Scientist: An arginine on one target helix is surrounded by aromatic and acidic side chains from the starting minibinder. The target is a MerR family transcriptional regulator from Actinomycetes.

Target sequence: MRVGELAEATGVAPRMLRYYEEQGLLTSHREPNGYRSYDDTSVERVRTVRSLIASGLPTRLVRIVLDVEALANAELPPSCSREFAEMMSAELTALEDKIACLTKSRDTVTRYLERTEHGDLVGAAHPA

Starting binder: SNINTEGKTLLDKFMMLANRLYDTGEAPEELAAFLNAIPTASREELIEALKGVEFFIESPGEDDDPEAYAGIDALFKPLREILEARVKAAQ

Co-folded model of the target and the binder:
């Protein structure tokens, strides 16, 4: 498929898809007329790349995850290097800090609403 | 809200910024994180991030609509100027 079809299928802008390719996160083939062509596996690859970047993984880890999945789709690999483990541990710590910060923010908003005449708004989206 | 940028290179911060801009049209936290990392970035990191910014500023390929990205390109042009100045200063 062409870049426009891949963009429509994934919701990722064409220029962003070309940047993923520039960064080695996506692969295309060149047609004789010079256009890029992407195979059917590219849709899931783009969705994975977008999700991993949005979750905050460093680009180096994103590439390693993708390479591991492509090579050993059945089994758990590899990358038991101390460097990789340290990078993942740092990411986990940073995510835990972010969760704590968001929890504190939610608690502050909750306490504010409870002190006003609007305490009935606590419990967002009113599931009742 | 806070994003995780600790332990990330300047290019990683640029990738998050670009991805967010193209996804939602705004990325104030990602932009702030990117800008805040520039003063302490190594020359190698600055050059790498500059190449990333330049990729998006270059004229679109034949299959791109030139006007589709005008607003995002307008944000990246000042970033290019900042990075170029820092690369020159970092020697």
């Amino acid at each position: 498929m062409r870049v426009g079809e891949l963009a429509e299928a994934t919701g990722v802008a064409p220029r962003m898809l070309r940047y993923y390719e520039e960064q080695g996160l996506l692969t295309s083939h060149r047609e004789p007329n010079g256009y890029r062509s992407y195979d059917d596996t590219s849709v899931e690859r783009v969705r994975t790349v977008r999700s991993l970047i949005a979750s905050g993984l460093p680009t180096r880890l994103v590439r390693i995850v993708l390479d591991v999945e492509a090579l050993a789709n059945a089994e758990l690999p590899p990358s038991c290097s101390r460097e990789f483990a340290e990078m993942m541990s740092a990411e986990l710590t940073a995510l835990e800090d972010k969760i704590a910060c968001l929890t504190k923010s939610r608690d502050t908003v909750t306490r504010y609403l409870e002190r006003t005449e609007h305490g009935d708004l606590v419990g967002a989206a009113h599931p009742a | 809200s806070n994003i995780n940028t600790e332990g990330k290179t300047l290019l990683d911060k640029f990738m998050m910024l670009a991805n967010r801009l193209y996804d939602t049209g705004e990325a104030p936290e990602e932009l702030a994180a990117f800008l805040n990392a520039i003063p302490t970035a190594s020359r190698e990191e600055l050059i790498e991030a500059l190449k990333g910014v330049e990729f998006f500023i270059e004229s679109p390929g034949e299959d791109d609509d030139p006007e589709a990205y005008a607003g995002i390109d307008a944000l990246f042009k000042p970033l290019r100027e900042i990075l170029e100045a820092r690369v020159k200063a970092a020697q």

What else makes up the site?

Colleague: Besides that residue, Arg15, the target offers charge at Arg18 and Arg50, and packing surface at Met16, Tyr19, Tyr20, Ile53 and Pro58. All structures and binding effects here are computed, with no experimental measurement behind them.

Scientist: What happens with D12Y/E58R in the binder?

Colleague: Predicted binding is much weaker, and the mutant cannot be placed reliably. Asp12, in binder helix 1, packs against target Pro58 and hydrogen-bonds to Thr59, including its backbone, whereas Glu58 in helix 3 has no lasting contact. A bulky ring may disrupt those bonds, but neither mutation is isolated. The starting design remains the parent, our best so far.

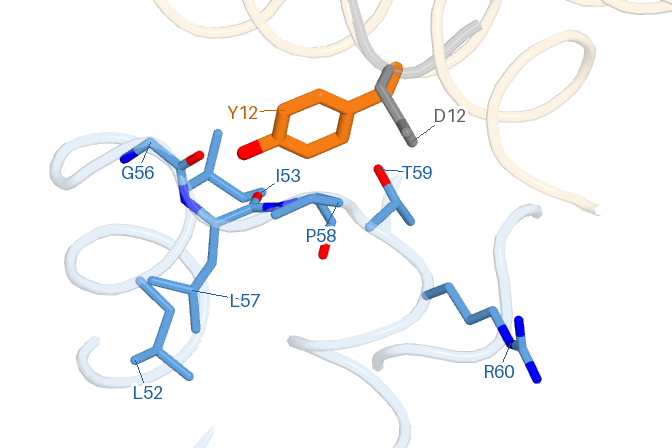
D12Y, overlaid on the parent's pose near target Pro58 and Thr59, with the old side chain gray, the new orange and target residues blue. Dashes in these pictures mark polar contacts in a single prediction; the description keeps to bonds found in a majority of the models.

Scientist: And F55K/D64E?

Colleague: The calculation strongly disfavors it, and its pose is uncertain. Phe55 in binder helix 3 lies against target Arg18, Tyr19 and Glu22, while Asp64, in a loop, forms a salt bridge with Arg18. Glutamate keeps the charge, so losing the ring is the likelier cause, though unproven.

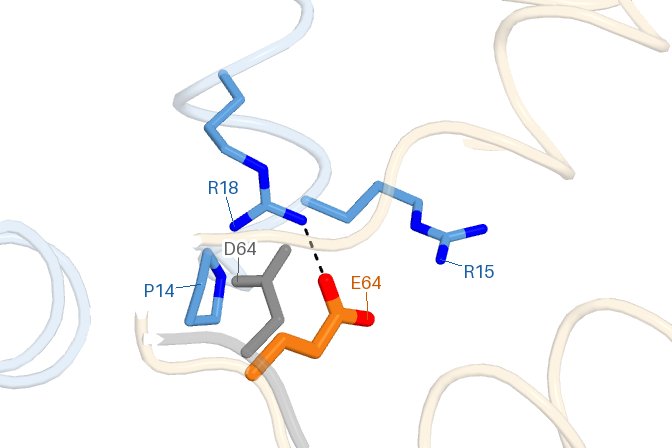
D64E beside target Pro14, Arg15 and Arg18.

Scientist: What about N19Q, in helix 1?

Colleague: Predicted binding is stronger. Asn19 hydrogen-bonds to target Tyr20 and packs against Ile53. Glutamine keeps both, adds packing with target Met16 and Arg50, and hydrogen-bonds to the Arg50 backbone. One extra methylene apparently lets the amide reach further. This mutant becomes the parent.

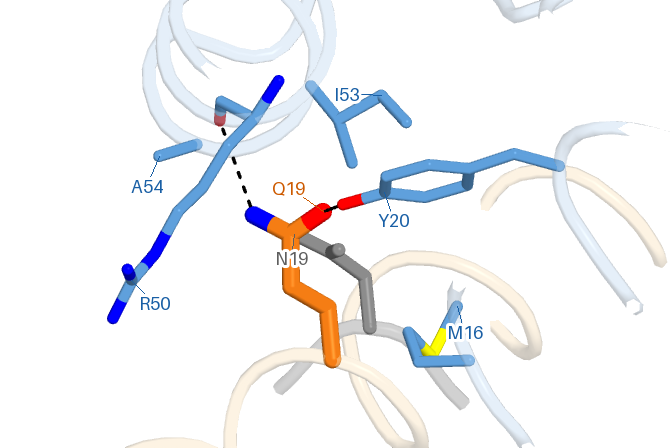
N19Q among target Met16, Tyr20, Arg50 and Ile53.

Scientist: How does I3G/G7F/K8Y do, in the N-terminal loop?

Colleague: It ranks about level, so the parent stays. Position 3 makes no lasting contact either way. Unlike glycine, Phe7 reaches target Pro58, Leu61, Leu95 and Lys98, and its backbone hydrogen-bonds to Arg60. Tyr8 packs against target Gly56 and Pro58, which lysine only grazes, and bonds to the Gly56 backbone. These additions bring no net predicted gain.

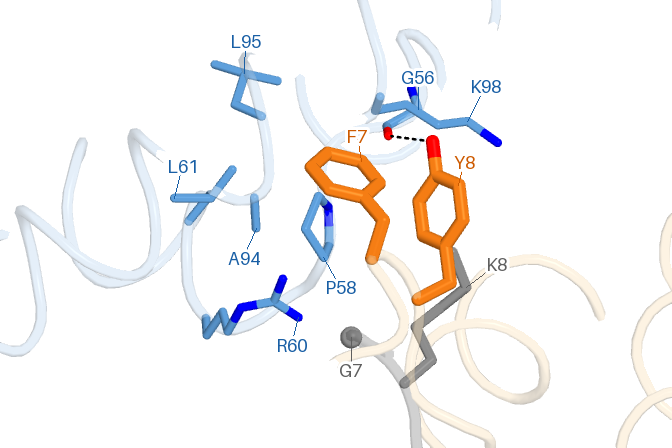
G7F and K8Y near target Gly56, Pro58, Leu61 and Leu95.

Scientist: S59N, in the loop after helix 3?

Colleague: Predicted binding is essentially unchanged, and serine stays. Both residues hydrogen-bond to target Arg15 through their backbone, which probably makes the side chain secondary. Binder Tyr22 also gains a bond to Arg15.

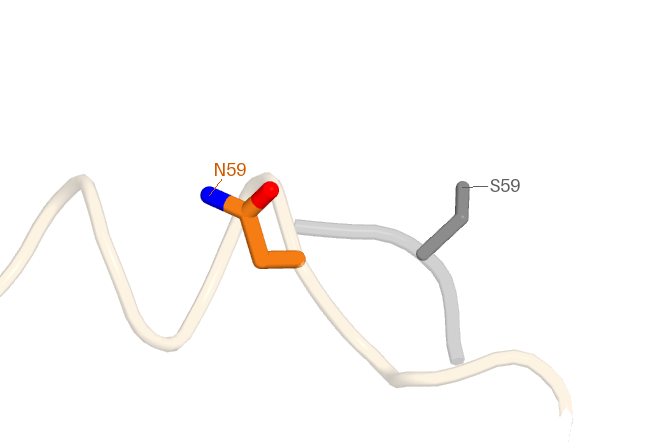
S59N, with the old binder overlaid on the new pose and no target residue near enough to draw.

Scientist: What does Q19W/F56Y/D63Y give?

Colleague: A far poorer predicted binder, with no dependable pose. Tryptophan removes the Gln19 amide. In the parent, Phe56 of helix 3 packs against target Arg15, Met16 and Tyr19, and loop residue Asp63 touches target Pro14 and hydrogen-bonds to the Gly4 backbone. Three larger side chains could crowd the interface.

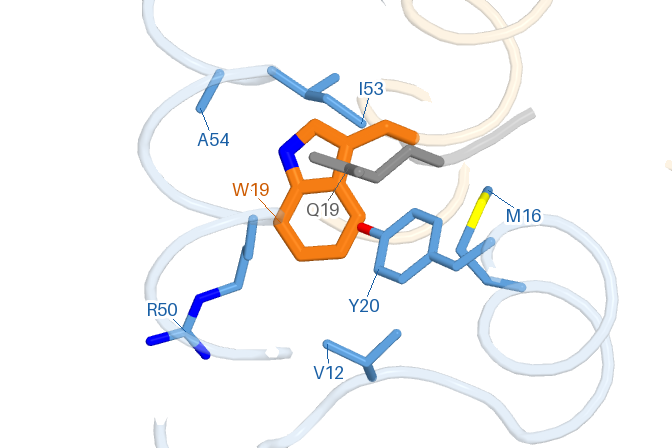
Q19W near target Met16, Tyr20, Arg50 and Ile53.

Scientist: And F56Y/D63R?

Colleague: It ranks far worse, again without a trustworthy pose. Position 56 gains a hydroxyl at a packed site, and position 63 turns positive near target Arg15 and Arg18. Either could be responsible.

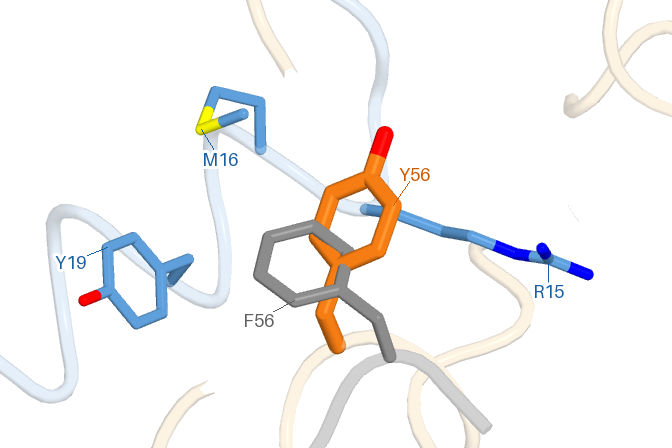
F56Y beside target Arg15, Met16 and Tyr19.

Scientist: How about Q19D/D23W, both in helix 1?

Colleague: It is expected to be a much weaker binder, and its placement is unresolved. Aspartate lacks the reach and hydrogen-bond donor of Gln19, and tryptophan cannot reproduce the salt bridge from Asp23 to target Arg50. Both losses may contribute.

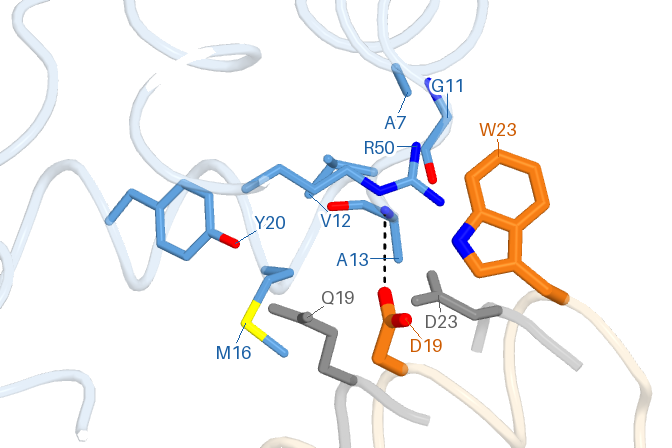
Q19D and D23W near target Met16, Tyr20 and Arg50.

Scientist: D23Y on its own?

Colleague: Predicted binding is far weaker. Tyrosine packs against target Arg50 and hydrogen-bonds to it, but the salt bridge is gone. That suggests a neutral ring is a poor substitute for the charge, so Asp23 stays.

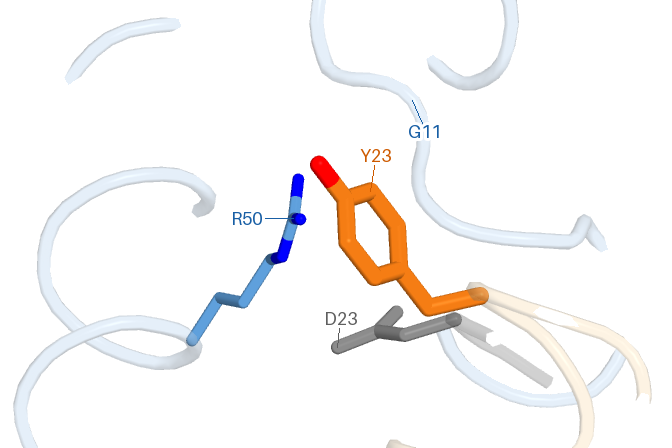
D23Y beside target Gly11 and Arg50.

Scientist: And G7F alone?

Colleague: It is heavily disfavored by the calculation, and no convincing pose emerges. Gly7 has no lasting target contact, so lost contacts do not explain this. The same phenylalanine is tolerated alongside I3G/K8Y, so its effect seems to depend on the surrounding loop.

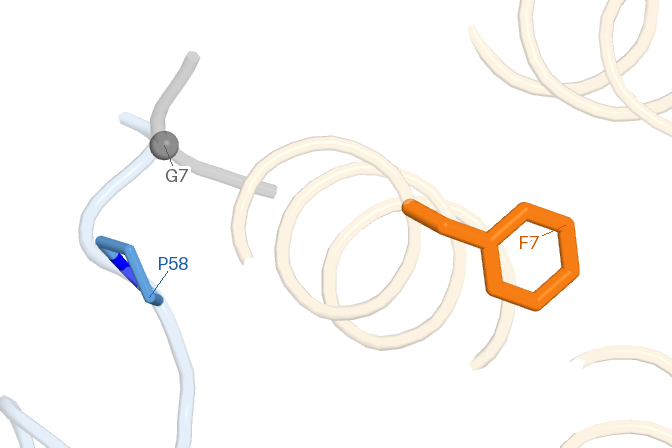
G7F, overlaid on the parent's pose near target Pro58.

Scientist: What about K8L/A85E?

Colleague: It is a better predicted binder and becomes the parent. Lys8 now only brushes target Gly56 and Pro58, whereas leucine packs against Pro58, a natural partner for a nonpolar side chain. Binder Tyr22 gains a hydrogen bond to target Arg15. Position 85, in helix 4, has no lasting contact either way, but its contribution cannot be separated.

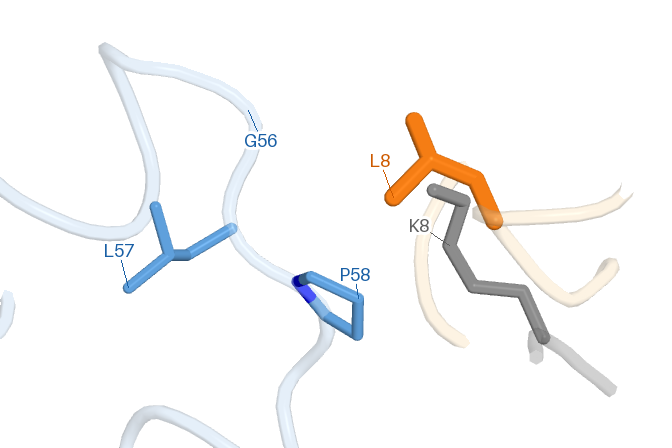
K8L beside target Gly56, Leu57 and Pro58.

Scientist: How does L11G/Y69E/P78E fare?

Colleague: The calculation favors it, so all three mutations carry forward. In binder helix 4, Tyr69 packs against target Ala13 and Arg15, while glutamate forms a salt bridge with Arg15. Gly11 in helix 1 gives up leucine's faint contacts with target Tyr19 and Gln23, position 78 stays off the interface, and binder Asp63 gains packing with target Pro14. The charge pair is a plausible cause, though it is not isolated.

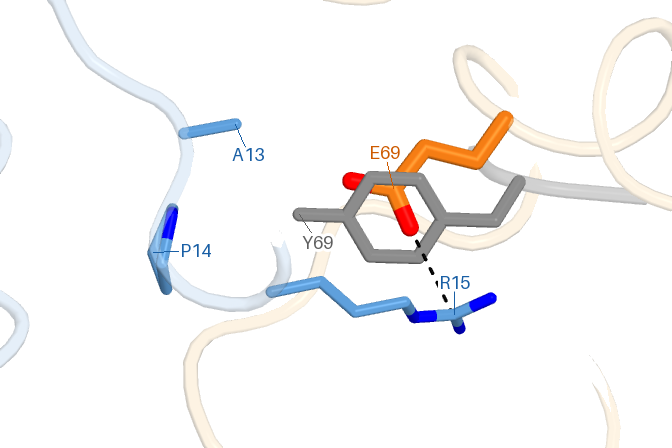
Y69E beside target Ala13, Pro14 and Arg15.

Scientist: M15Y, in helix 1?

Colleague: It ranks worse. Binder Met15 packs against target Tyr19, Tyr20, Gln23 and Ile53. Tyrosine keeps these and adds target Met16, Leu25 and Thr59, so the contacts alone do not explain the decline. Its hydroxyl may be awkward to bury there.

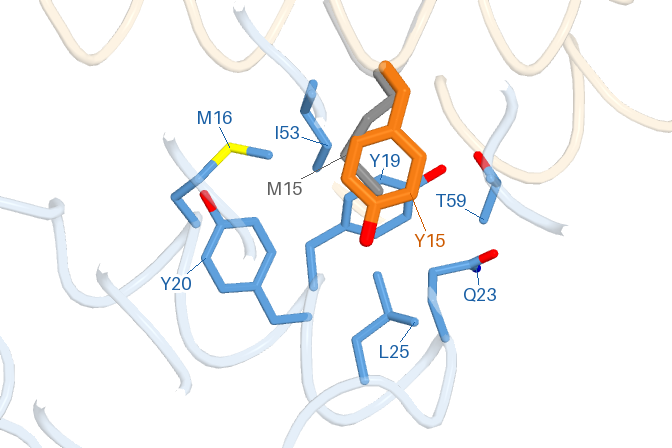
M15Y among target Tyr19, Tyr20, Leu25 and Ile53.

Scientist: And its neighbor, F14L?

Colleague: Predicted binding hardly changes, and the parent stays. Phe14 rests against target Tyr19, which leucine scarcely reaches. Elsewhere, binder Glu62 and Asp63 gain contacts while Gln19 and Ser59 lose some, so the effects may offset each other.

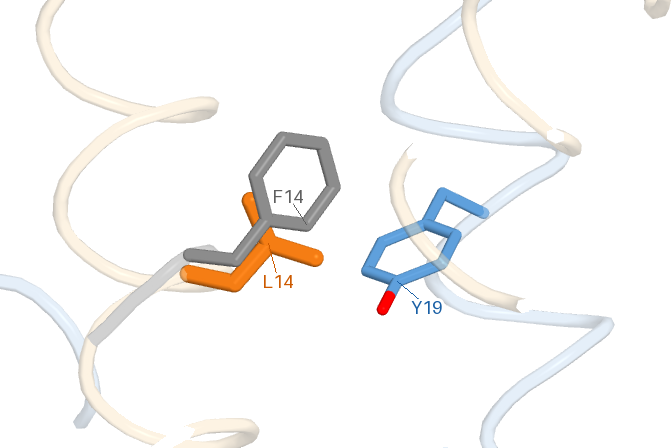
F14L beside target Tyr19.

Scientist: What does M15F/P66D do?

Colleague: It ranks about the same and is not adopted. Phe15 keeps methionine's partners and adds target Leu25 and Thr59, while binder Phe14 and Ala18 lose their packing. Asp66 in helix 4 just grazes target Arg15, where proline has no lasting contact. The comparison with tyrosine fits a hydroxyl penalty at 15, although P66D clouds it.

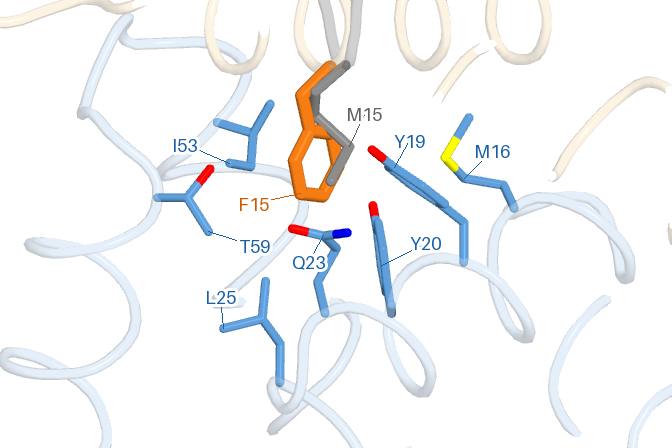
M15F among target Tyr19, Tyr20, Leu25 and Ile53.

Scientist: G61A/D64L, in the loop before helix 4?

Colleague: The calculation is indifferent, so the parent stands. Leu64 loses aspartate's salt bridges to target Arg15 and Arg18, and position 61 shifts its faint contact from Arg18 to Arg15. Binder Pro60 gains a backbone bond to Arg15, while Ser59 loses one to Arg18. Perhaps binder Glu69 and Asp73 supply enough charge.

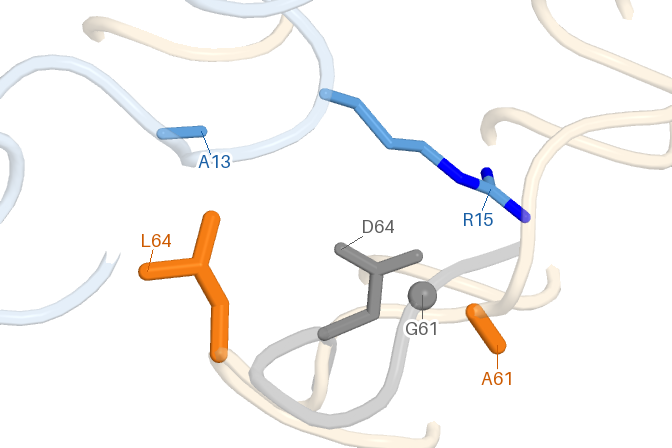
G61A and D64L near target Ala13 and Arg15, with the old binder overlaid on the new pose.

Scientist: And G61D?

Colleague: It is a comparable predicted binder, so glycine stays. Aspartate packs against target Arg18, which glycine hardly reaches, but forms no salt bridge. Merely placing an acid near an arginine seems insufficient.

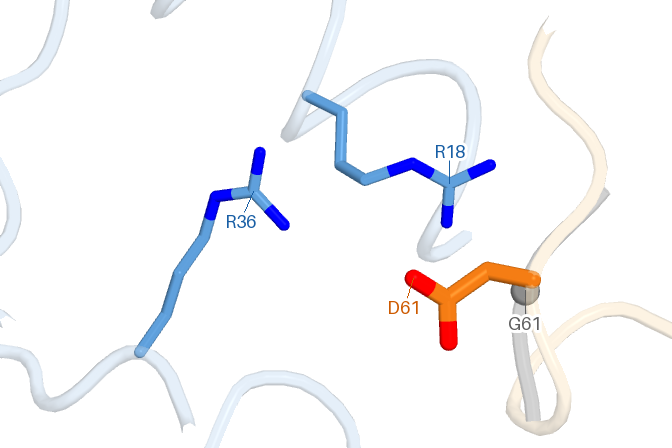
G61D near target Arg18 and Arg36.

Scientist: What about L17F/Q19H/E29S?

Colleague: It is expected to be a weaker binder. His19 packs against target Arg50, Ile53 and Ala54, but loses glutamine's two hydrogen bonds and its contact with target Met16. Positions 17 and 29, in helices 1 and 2, make no lasting contacts. Small gains at binder Glu62, Asp63 and Glu69 do not compensate. The lost bonds are the likely cause, though Q19H is not isolated.

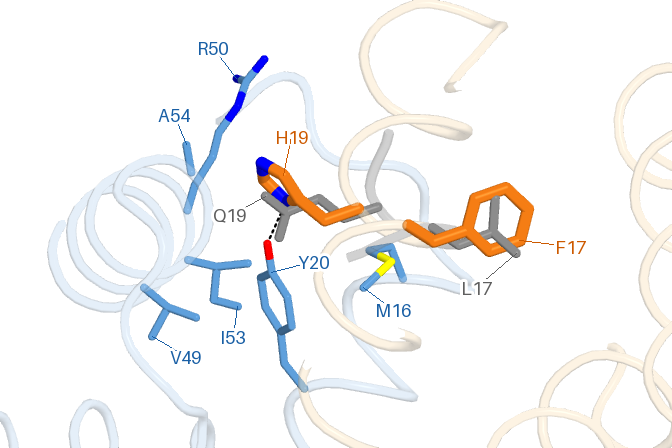
L17F and Q19H, with target Tyr20, Arg50, Ile53 and Ala54.

Scientist: F56Y by itself?

Colleague: Predicted binding is weaker. Tyrosine retains phenylalanine's backbone hydrogen bond and packing with target Arg15, but loses target Met16 and Tyr19. Binder Ile57 gains a backbone bond to Arg15, while Gln19 and Tyr22 lose some packing. The hydroxyl probably displaces the ring, which may also contribute in both earlier mutants containing F56Y.

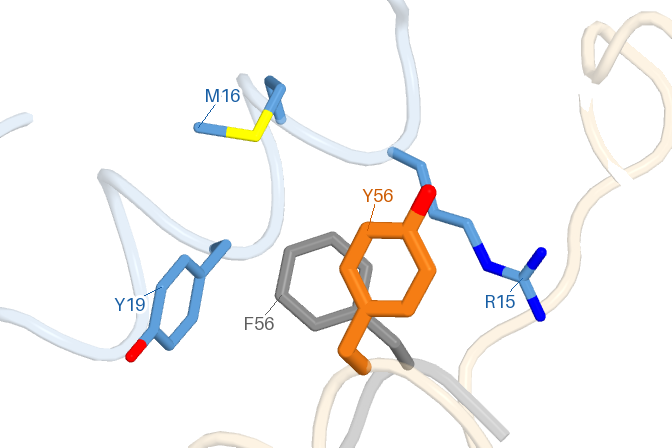
F56Y next to target Arg15, Met16 and Tyr19.

Scientist: Which design is best overall?

Colleague: The one carrying K8L/L11G/N19Q/Y69E/P78E/A85E. It is a far better predicted binder than the start, with a confidently modelled interface.

Final binder: SNINTEGLTLGDKFMMLAQRLYDTGEAPEELAAFLNAIPTASREELIEALKGVEFFIESPGEDDDPEAEAGIDALFKELREILEERVKAAQ

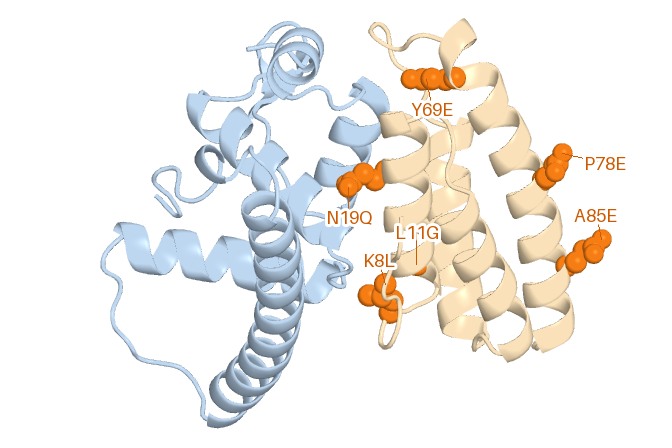
The final complex, with the target pale blue, the binder pale orange and side chains differing from the start as orange spheres.

Scientist: So what does this target want from a binder?

Colleague: The predictions favor glutamine at binder position 19, bonding to target Tyr20 and the Arg50 backbone, aspartate at 23 for Arg50, and phenylalanine at 56 against Arg15, Met16 and Tyr19. Position 15 suits methionine or apparently phenylalanine. With less certainty, because the evidence comes from combined mutations, they favor Leu8 and Asp12 by target Pro58 and Thr59, Phe55 over Tyr19, and Glu69 joining Asp73 at Arg15. Binder positions 14, 59, 61 and 64 tolerate some change. The predictions argue against tyrosine at 15, 23 or 56, phenylalanine alone at 7, and adding bulk simply to touch more of the target.